# Substitutions in a minibinder against aldehyde dehydrogenase

The target was aldehyde dehydrogenase from Alcaligenaceae, possibly a single domain of it.

Target sequence: MAIFKVSARDGSVSLVIRARCISCARQIAVQRSPSTEVRLWRDPARSAVTLIENPEQYGYLREGRQGFIERIQHG

Starting binder: MSEEEREIEALIAGFRAFRSSFIAELARRNPKAVPKLMDSFDAFDLDAREQRSPETLERLEEAEIEHLEEVVEEVEREEEND

Co-folded model of the target and the binder:
Amino acid sequence: MAIFKVSARDGSVSLVIRARCISCARQIAVQRSPSTEVRLWRDPARSAVTLIENPEQYGYLREGRQGFIERIQHG
Amino acid sequence: MSEEEREIEALIAGFRAFRSSFIAELARRNPKAVPKLMDSFDAFDLDAREQRSPETLERLEEAEIEHLEEVVEEVEREEEND
């Protein structure tokens, strides 16, 4: 498993997700977010997915089931 | 363009070629699975450009291949249950 940050490109919100792959992370982002955000998390022009290279540094564990970890609201 | 940026674009281009072959075979074997994969391909190409290193991207491409194979297996299981 890996830890991904799924970030709105406008800087408003980020998700932290444990997943096997980039496509998996986006699927979880859509599934675990309000339906009003489906287009945000599916659209690479509006959001980006990046691997967190050293997730333990931030207290995130790679071990575990795929799933949603955290929503970070900026502002 | 830096050397790392050039490597990332080469990895993206190689993975697109792989996906084209994968889709052609899938369309012959199980055409109902094709639409489920197409939405993710455009997103992946753009997300791949956001990665910091070619090494990370190569790892993520391998994981993406495993995911594609899993999706096909899942679709085939669901069709057998219909």

All structures and effects on binding described here came from computational prediction, not from laboratory measurement.

## Design 1: D42L+L46Y

Both substitutions lay in the binder's second helix, where L46 rested against target P44 and D42 had no stable partner on the target. The design ranked level with the starting binder, which remained the best design so far. Y46 still met P44, and L42 formed no lasting contact, so the larger ring apparently added little to what leucine supplied.

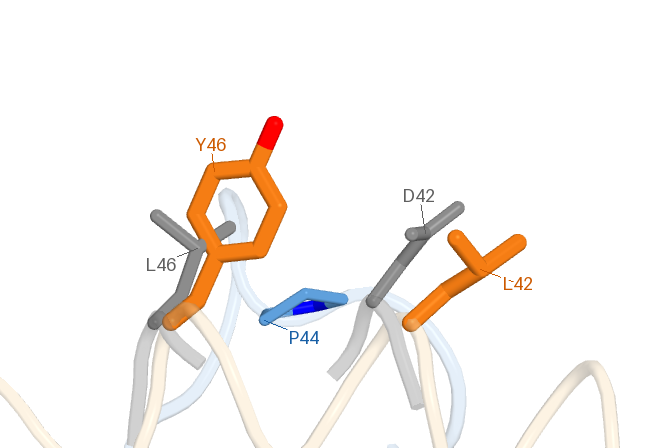
L46Y and D42L with target P44, showing old side chains in gray, new ones in orange and the target's residues in blue. Only one of the repeated predictions is pictured each time, with dashes for its possible hydrogen bonds; the discussion ignores those that don't recur across predictions.

## Design 2: Q51M+H67L

Binder Q51, in the loop between the second and third helices, hydrogen-bonded to the backbone of target V49 and L51, while H67 in the third helix lay against target C21 and C24. With both replaced, the design ranked far worse. M51 touched target I22 instead, and L67 only grazed target R20, C21 and S23. The binder shifted, separating its E50 from target A48 and its T56 from target E53. Either hydrophobic replacement could have disturbed the fit.

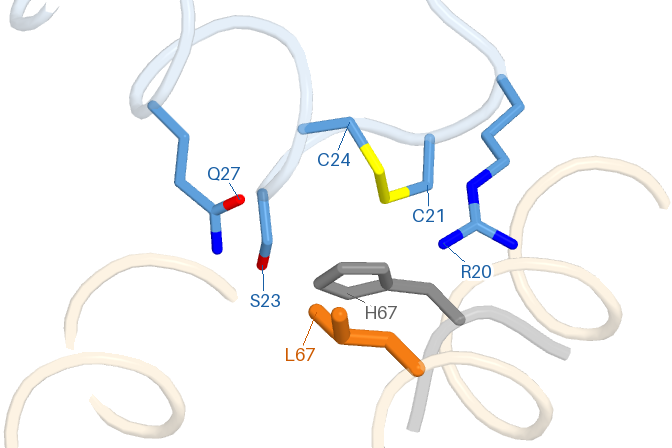
H67L beside target R20, C21, S23, C24 and Q27.

## Design 3: D47V

From the second helix, D47 formed a salt bridge with target R26, hydrogen-bonded to the backbone of target V49, and sat against both V49 and I22. Valine here ranked far worse, and the binder could not be placed reliably. The likely cause was removal of the carboxylate, since valine's side chain can neither pair with arginine nor accept a hydrogen bond.

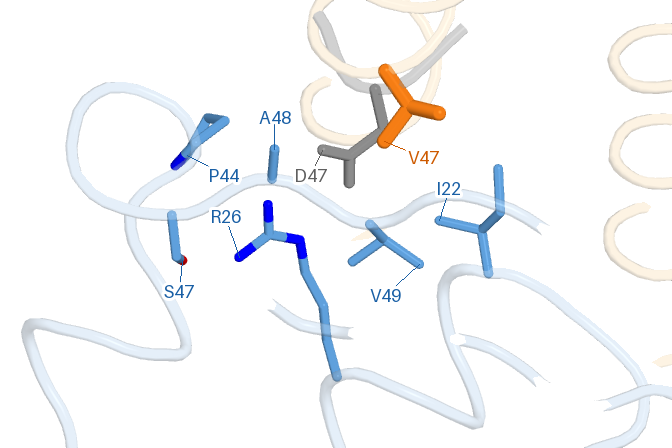
D47V laid onto the earlier design's pose, near target I22, R26 and V49.

## Design 4: D42L

This time D42, which had no consistent target contact in the second helix, was replaced alone. The ranking hardly moved, and the substitution was not kept. Leucine found no partner either, suggesting that charge mattered little at this position.

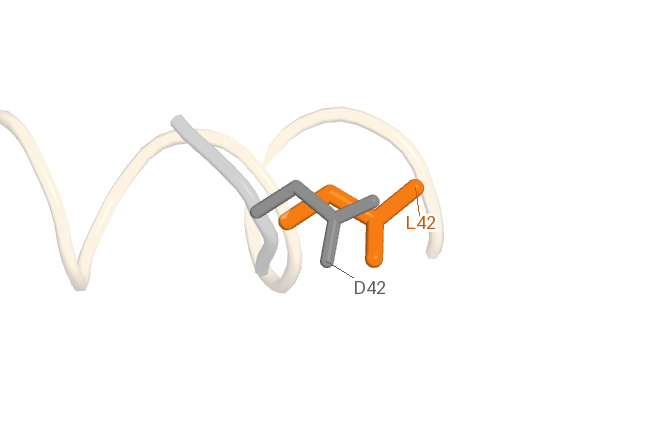
D42L, with no target residue close enough to be drawn.

## Design 5: E70P

E70 in the binder's third helix made a salt bridge with target R20. The proline variant ranked far worse and yielded no dependable model of the complex. Proline removes the charge and also lacks the backbone NH needed for helical hydrogen bonding, so the lost salt bridge, a distorted helix or both may have been responsible.

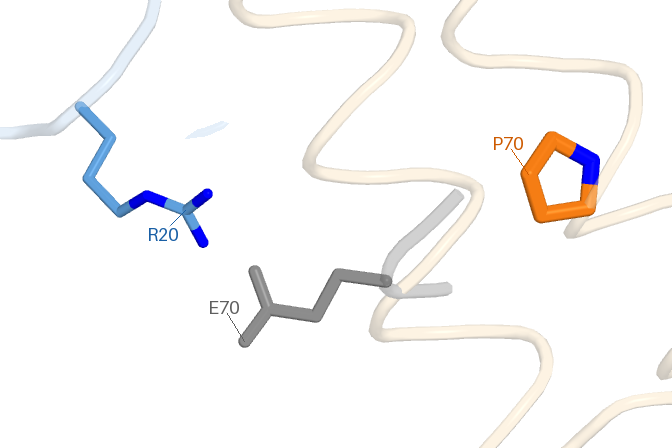
E70P superimposed on the earlier design's pose, with target R20.

## Design 6: Q51Y+R59H

Loop residue Q51 bonded to the backbone of target V49 and L51, whereas R59 in the third helix only brushed target L51 and E53. Together, the substitutions ranked far worse. Y51 kept the backbone hydrogen bonds and leaned on target I22 and L51, while H59 had no stable contact. However, binder E50 lost target A48, and binder T56 lost target L51 and E53. The bulky ring may have displaced its neighbors, although an effect of R59H could not be excluded.

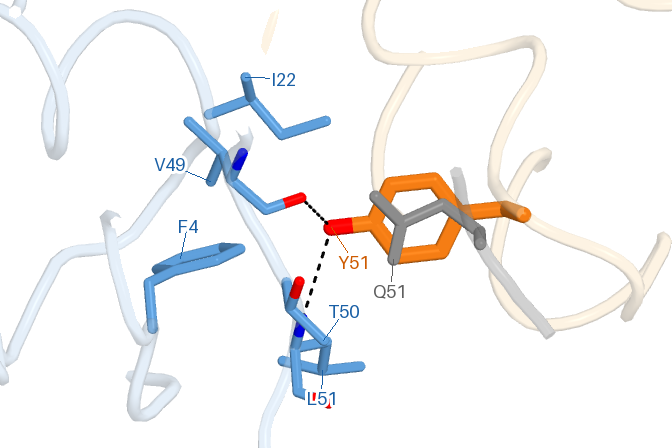
Q51Y among target F4, I22, V49, T50 and L51.

## Design 7: E50D

E50, in the second helix, paired with target R9 and lay against target A48. Shortened to aspartate, it ranked about the same and was not carried forward. D50 preserved the salt bridge, though the A48 contact disappeared, as did the bond from binder Q51 to the backbone of target L51. Negative charge seemed to matter more here than reach.

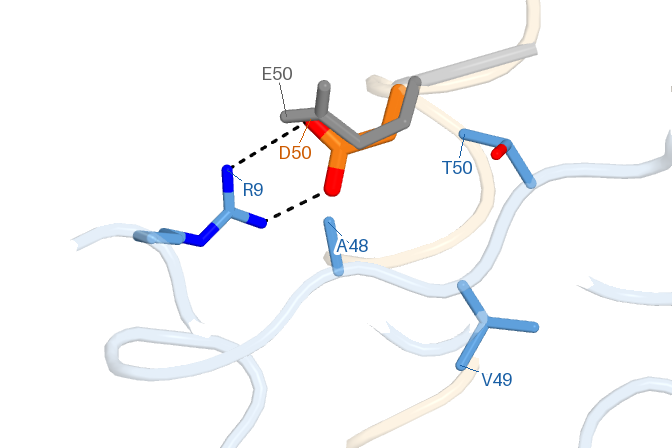
E50D with target R9, A48, V49 and T50.

## Design 8: D47G

Glycine removed the side chain through which binder D47 engaged target I22, R26 and V49. This design ranked far worse, with no trustworthy placement on the target. Glycine can loosen a helix, but the similar result with valine pointed to the missing carboxylate as the shared cause.

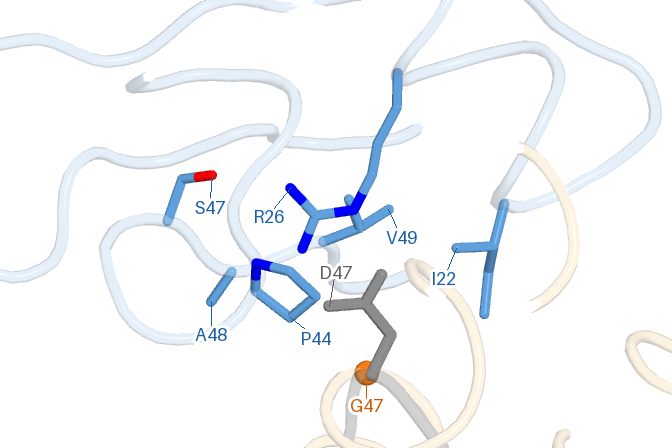
D47G with target residues including I22, R26 and V49.

## Design 9: A63S+E64A

These neighbors in the third helix both touched target C21, and E64 also hydrogen-bonded to the backbone and side chain of target S23. The pair ranked far worse, leaving the binder's position uncertain. Alanine's side chain cannot make those bonds, which offered a plausible explanation, but the added hydroxyl at position 63 might also have contributed.

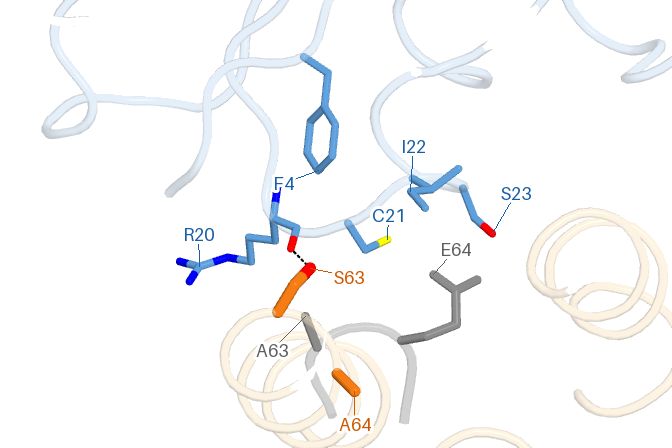
E64A and A63S near target F4, R20, C21, I22 and S23.

## Design 10: E50V

Valine replaced binder E50, the partner of target R9 and A48. The result ranked worse than the best design so far. V50 made only glancing contact with target R9, A48, V49 and T50, and binder Q51 lost its bond to the backbone of target L51. Because E50D had lost that same bond without penalty, the missing salt bridge was the likelier cause.

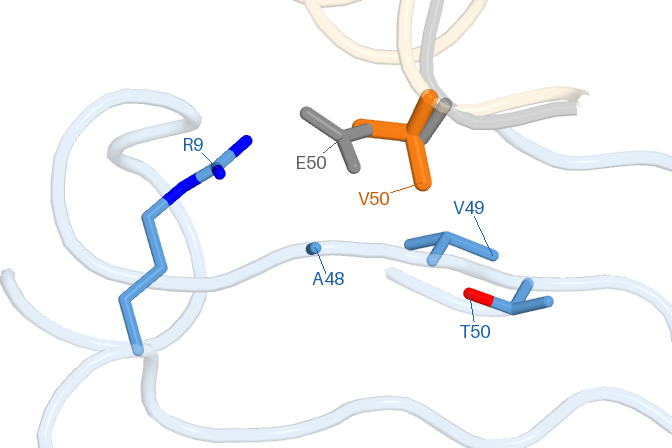
E50V beside target R9, A48, V49 and T50.

## Design 11: E50G+E64D

In the second helix, E50 paired with target R9, and in the third, E64 engaged target C21 and S23. Changing both gave a design that ranked far worse. No reliable arrangement of the complex emerged. Removing one acid and shortening the other may have weakened the predicted hold of both helices, but their shares could not be separated here.

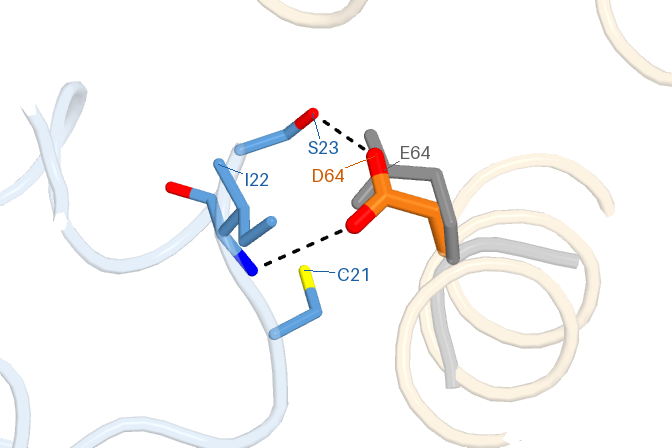
E64D with target C21, I22 and S23.

## Design 12: Q51V+A63V

Valines replaced loop residue Q51, which bonded to the backbone of target V49 and L51, and helical A63, which sat against target C21. The design ranked far worse and could not be positioned with confidence. V51 had no side-chain hydrogen bonds to offer, and branched V63 may have crowded a space suited to alanine, but neither substitution was tested alone.

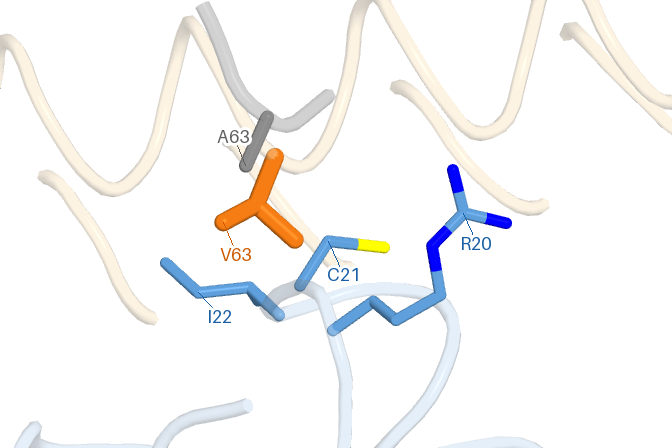
A63V laid onto the earlier design's pose, beside target R20, C21 and I22.

## Design 13: D39Q+E50F

Within the second helix, D39 had no lasting target contact, while E50 met target R9 and A48. This combination ranked worse. Q39 remained unengaged, and F50 lay against R9 without a salt bridge. An aromatic ring can interact favorably with arginine, but here it seemed a poor substitute for an acid. That reading agreed with E50V, although D39Q might have played a part.

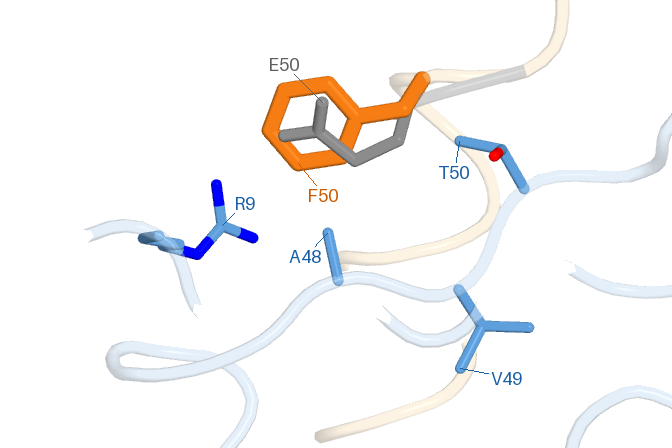
E50F with target R9, A48, V49 and T50.

## Design 14: Q51S

Binder Q51, which reached from the loop to the backbone of target V49 and L51, became serine. Far worse was how this single substitution ranked. S51 made no persistent contact, and the links from binder E50 to target A48 and from binder T56 to target E53 vanished. Those links had also gone in the methionine and tyrosine designs, suggesting that glutamine's length, shape and amide together kept this region seated.

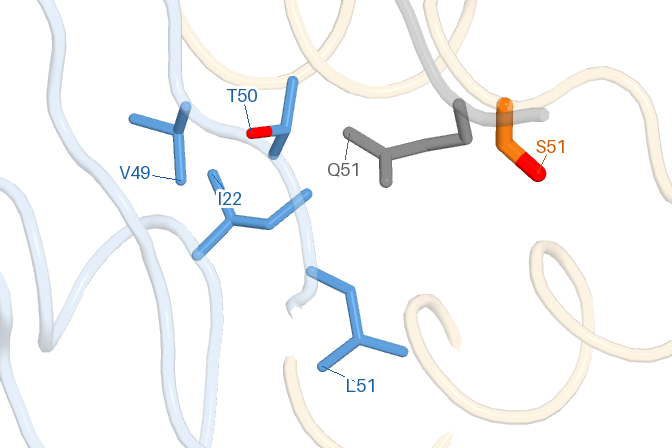
Q51S near target I22, V49, T50 and L51.

## Design 15: E64D

Here the only change was to shorten E64, the third helix's partner for target C21 and S23. It ranked far worse. Yet D64 still touched C21, kept the hydrogen bonds to S23 and even bonded to the backbone of target I22. The contacts did not explain the result, though making them with a shorter side chain may have strained the fit.

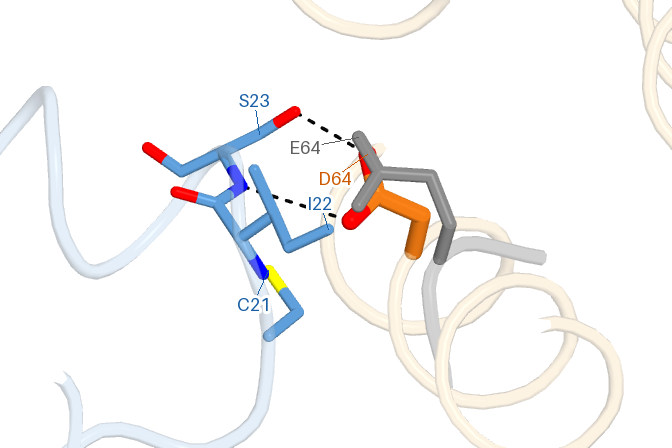
E64D beside target C21, I22 and S23.

## Design 16: F44Y

F44 in the second helix made a hydrophobic contact with target I22. Tyrosine ranked essentially the same, so the starting binder was still the best design so far. Y44 retained the contact, and binder Q51 now touched I22 as well. The shared ring probably did the work, with the hydroxyl merely tolerated.

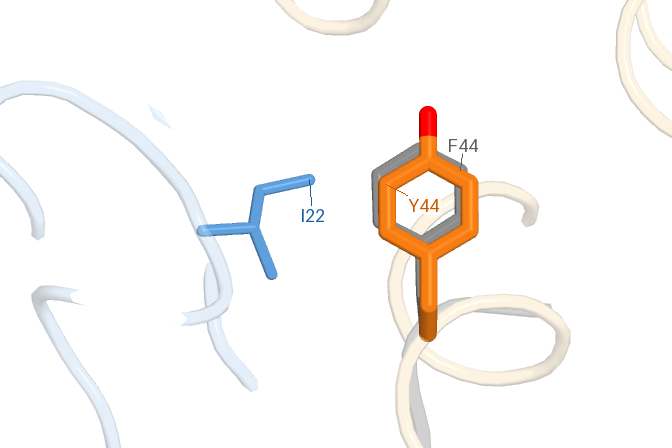
F44Y with target I22.

## Design 17: E4R+L46S

E4 in the first helix had no stable target contact, and L46 in the second rested on target P44. The design ranked better and became the best design so far, carrying both substitutions forward. R4 had no regular partner, while S46 still touched P44. A small polar residue may have suited this spot near target R9, or the charge reversal may have acted indirectly. Neither substitution could be credited alone.

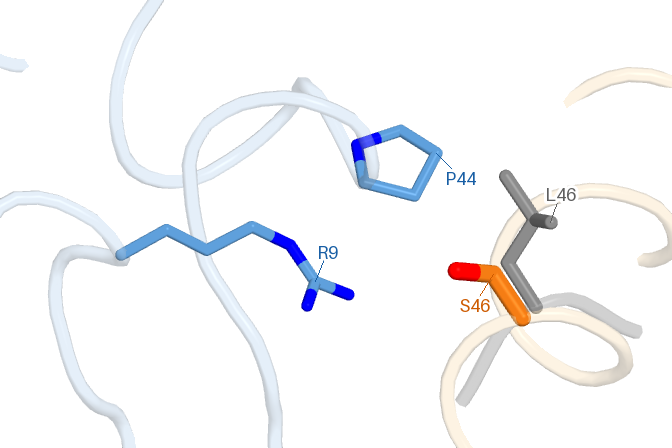
L46S with target R9 and P44.

## Design 18: E25R

On the E4R+L46S background, arginine replaced E25, a first-helix residue with no consistent target contact. This ranked better than the best design so far and was kept. R25 made no lasting contact either, so its contacts did not account for the gain. Reducing the acidic binder's net negative charge might have helped its fold or its long-range electrostatics.

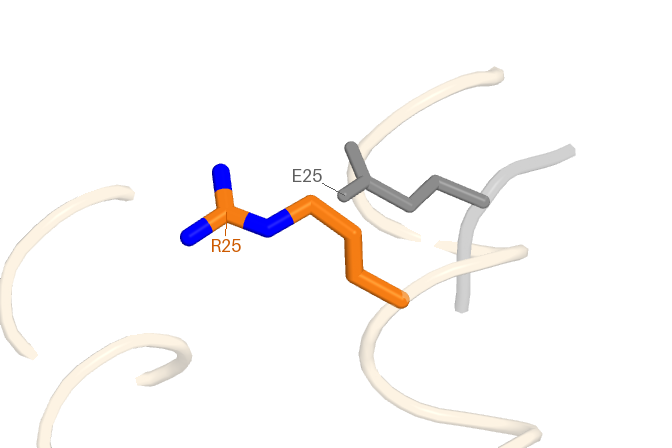
E25R, with no target residue near enough to be drawn.

## The final design: E4R+E25R+L46S

Design 18 was the best overall and ranked far better than the starting binder.

Final binder: MSEREREIEALIAGFRAFRSSFIARLARRNPKAVPKLMDSFDAFDSDAREQRSPETLERLEEAEIEHLEEVVEEVEREEEND

Its confidently predicted interface retained the original contacts. In addition, binder S46 hydrogen-bonded to target R9, and binder E64 nestled against target S23.

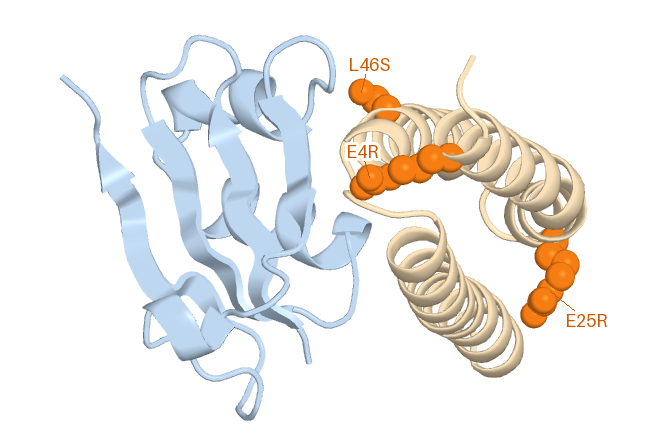
The final complex, with the target pale blue, the binder pale orange and the side chains changed by E4R, E25R and L46S as orange spheres.

## What this target wants from a binder

The predictions favored precisely placed polar groups on the binder's second and third helices and the loop between them. These were aspartate at 47 for target R26 and the V49 backbone, glutamine at 51 for the backbone of target V49 and L51, and glutamate at 64 for target S23. Either acid served at 50, opposite target R9. Binder E70 paired with target R20, although its only replacement, proline, left the value of the charge uncertain.

Around these, binder position 44 accepted phenylalanine or tyrosine against target I22. Binder A63 and H67 lay against target C21 and were changed only in pairs of substitutions that ranked far worse. Binder A43, T56 and L60 also contacted the target but were never varied. The predicted gains came from serine at 46 together with arginine at 4, and from arginine at 25.

The predictions disfavored removing the acid at 47 or 50, replacing Q51, shortening E64 and putting proline at 70. Even a conservative substitution depended on its setting: glutamate to aspartate made little difference at 50 but ranked far worse at 64.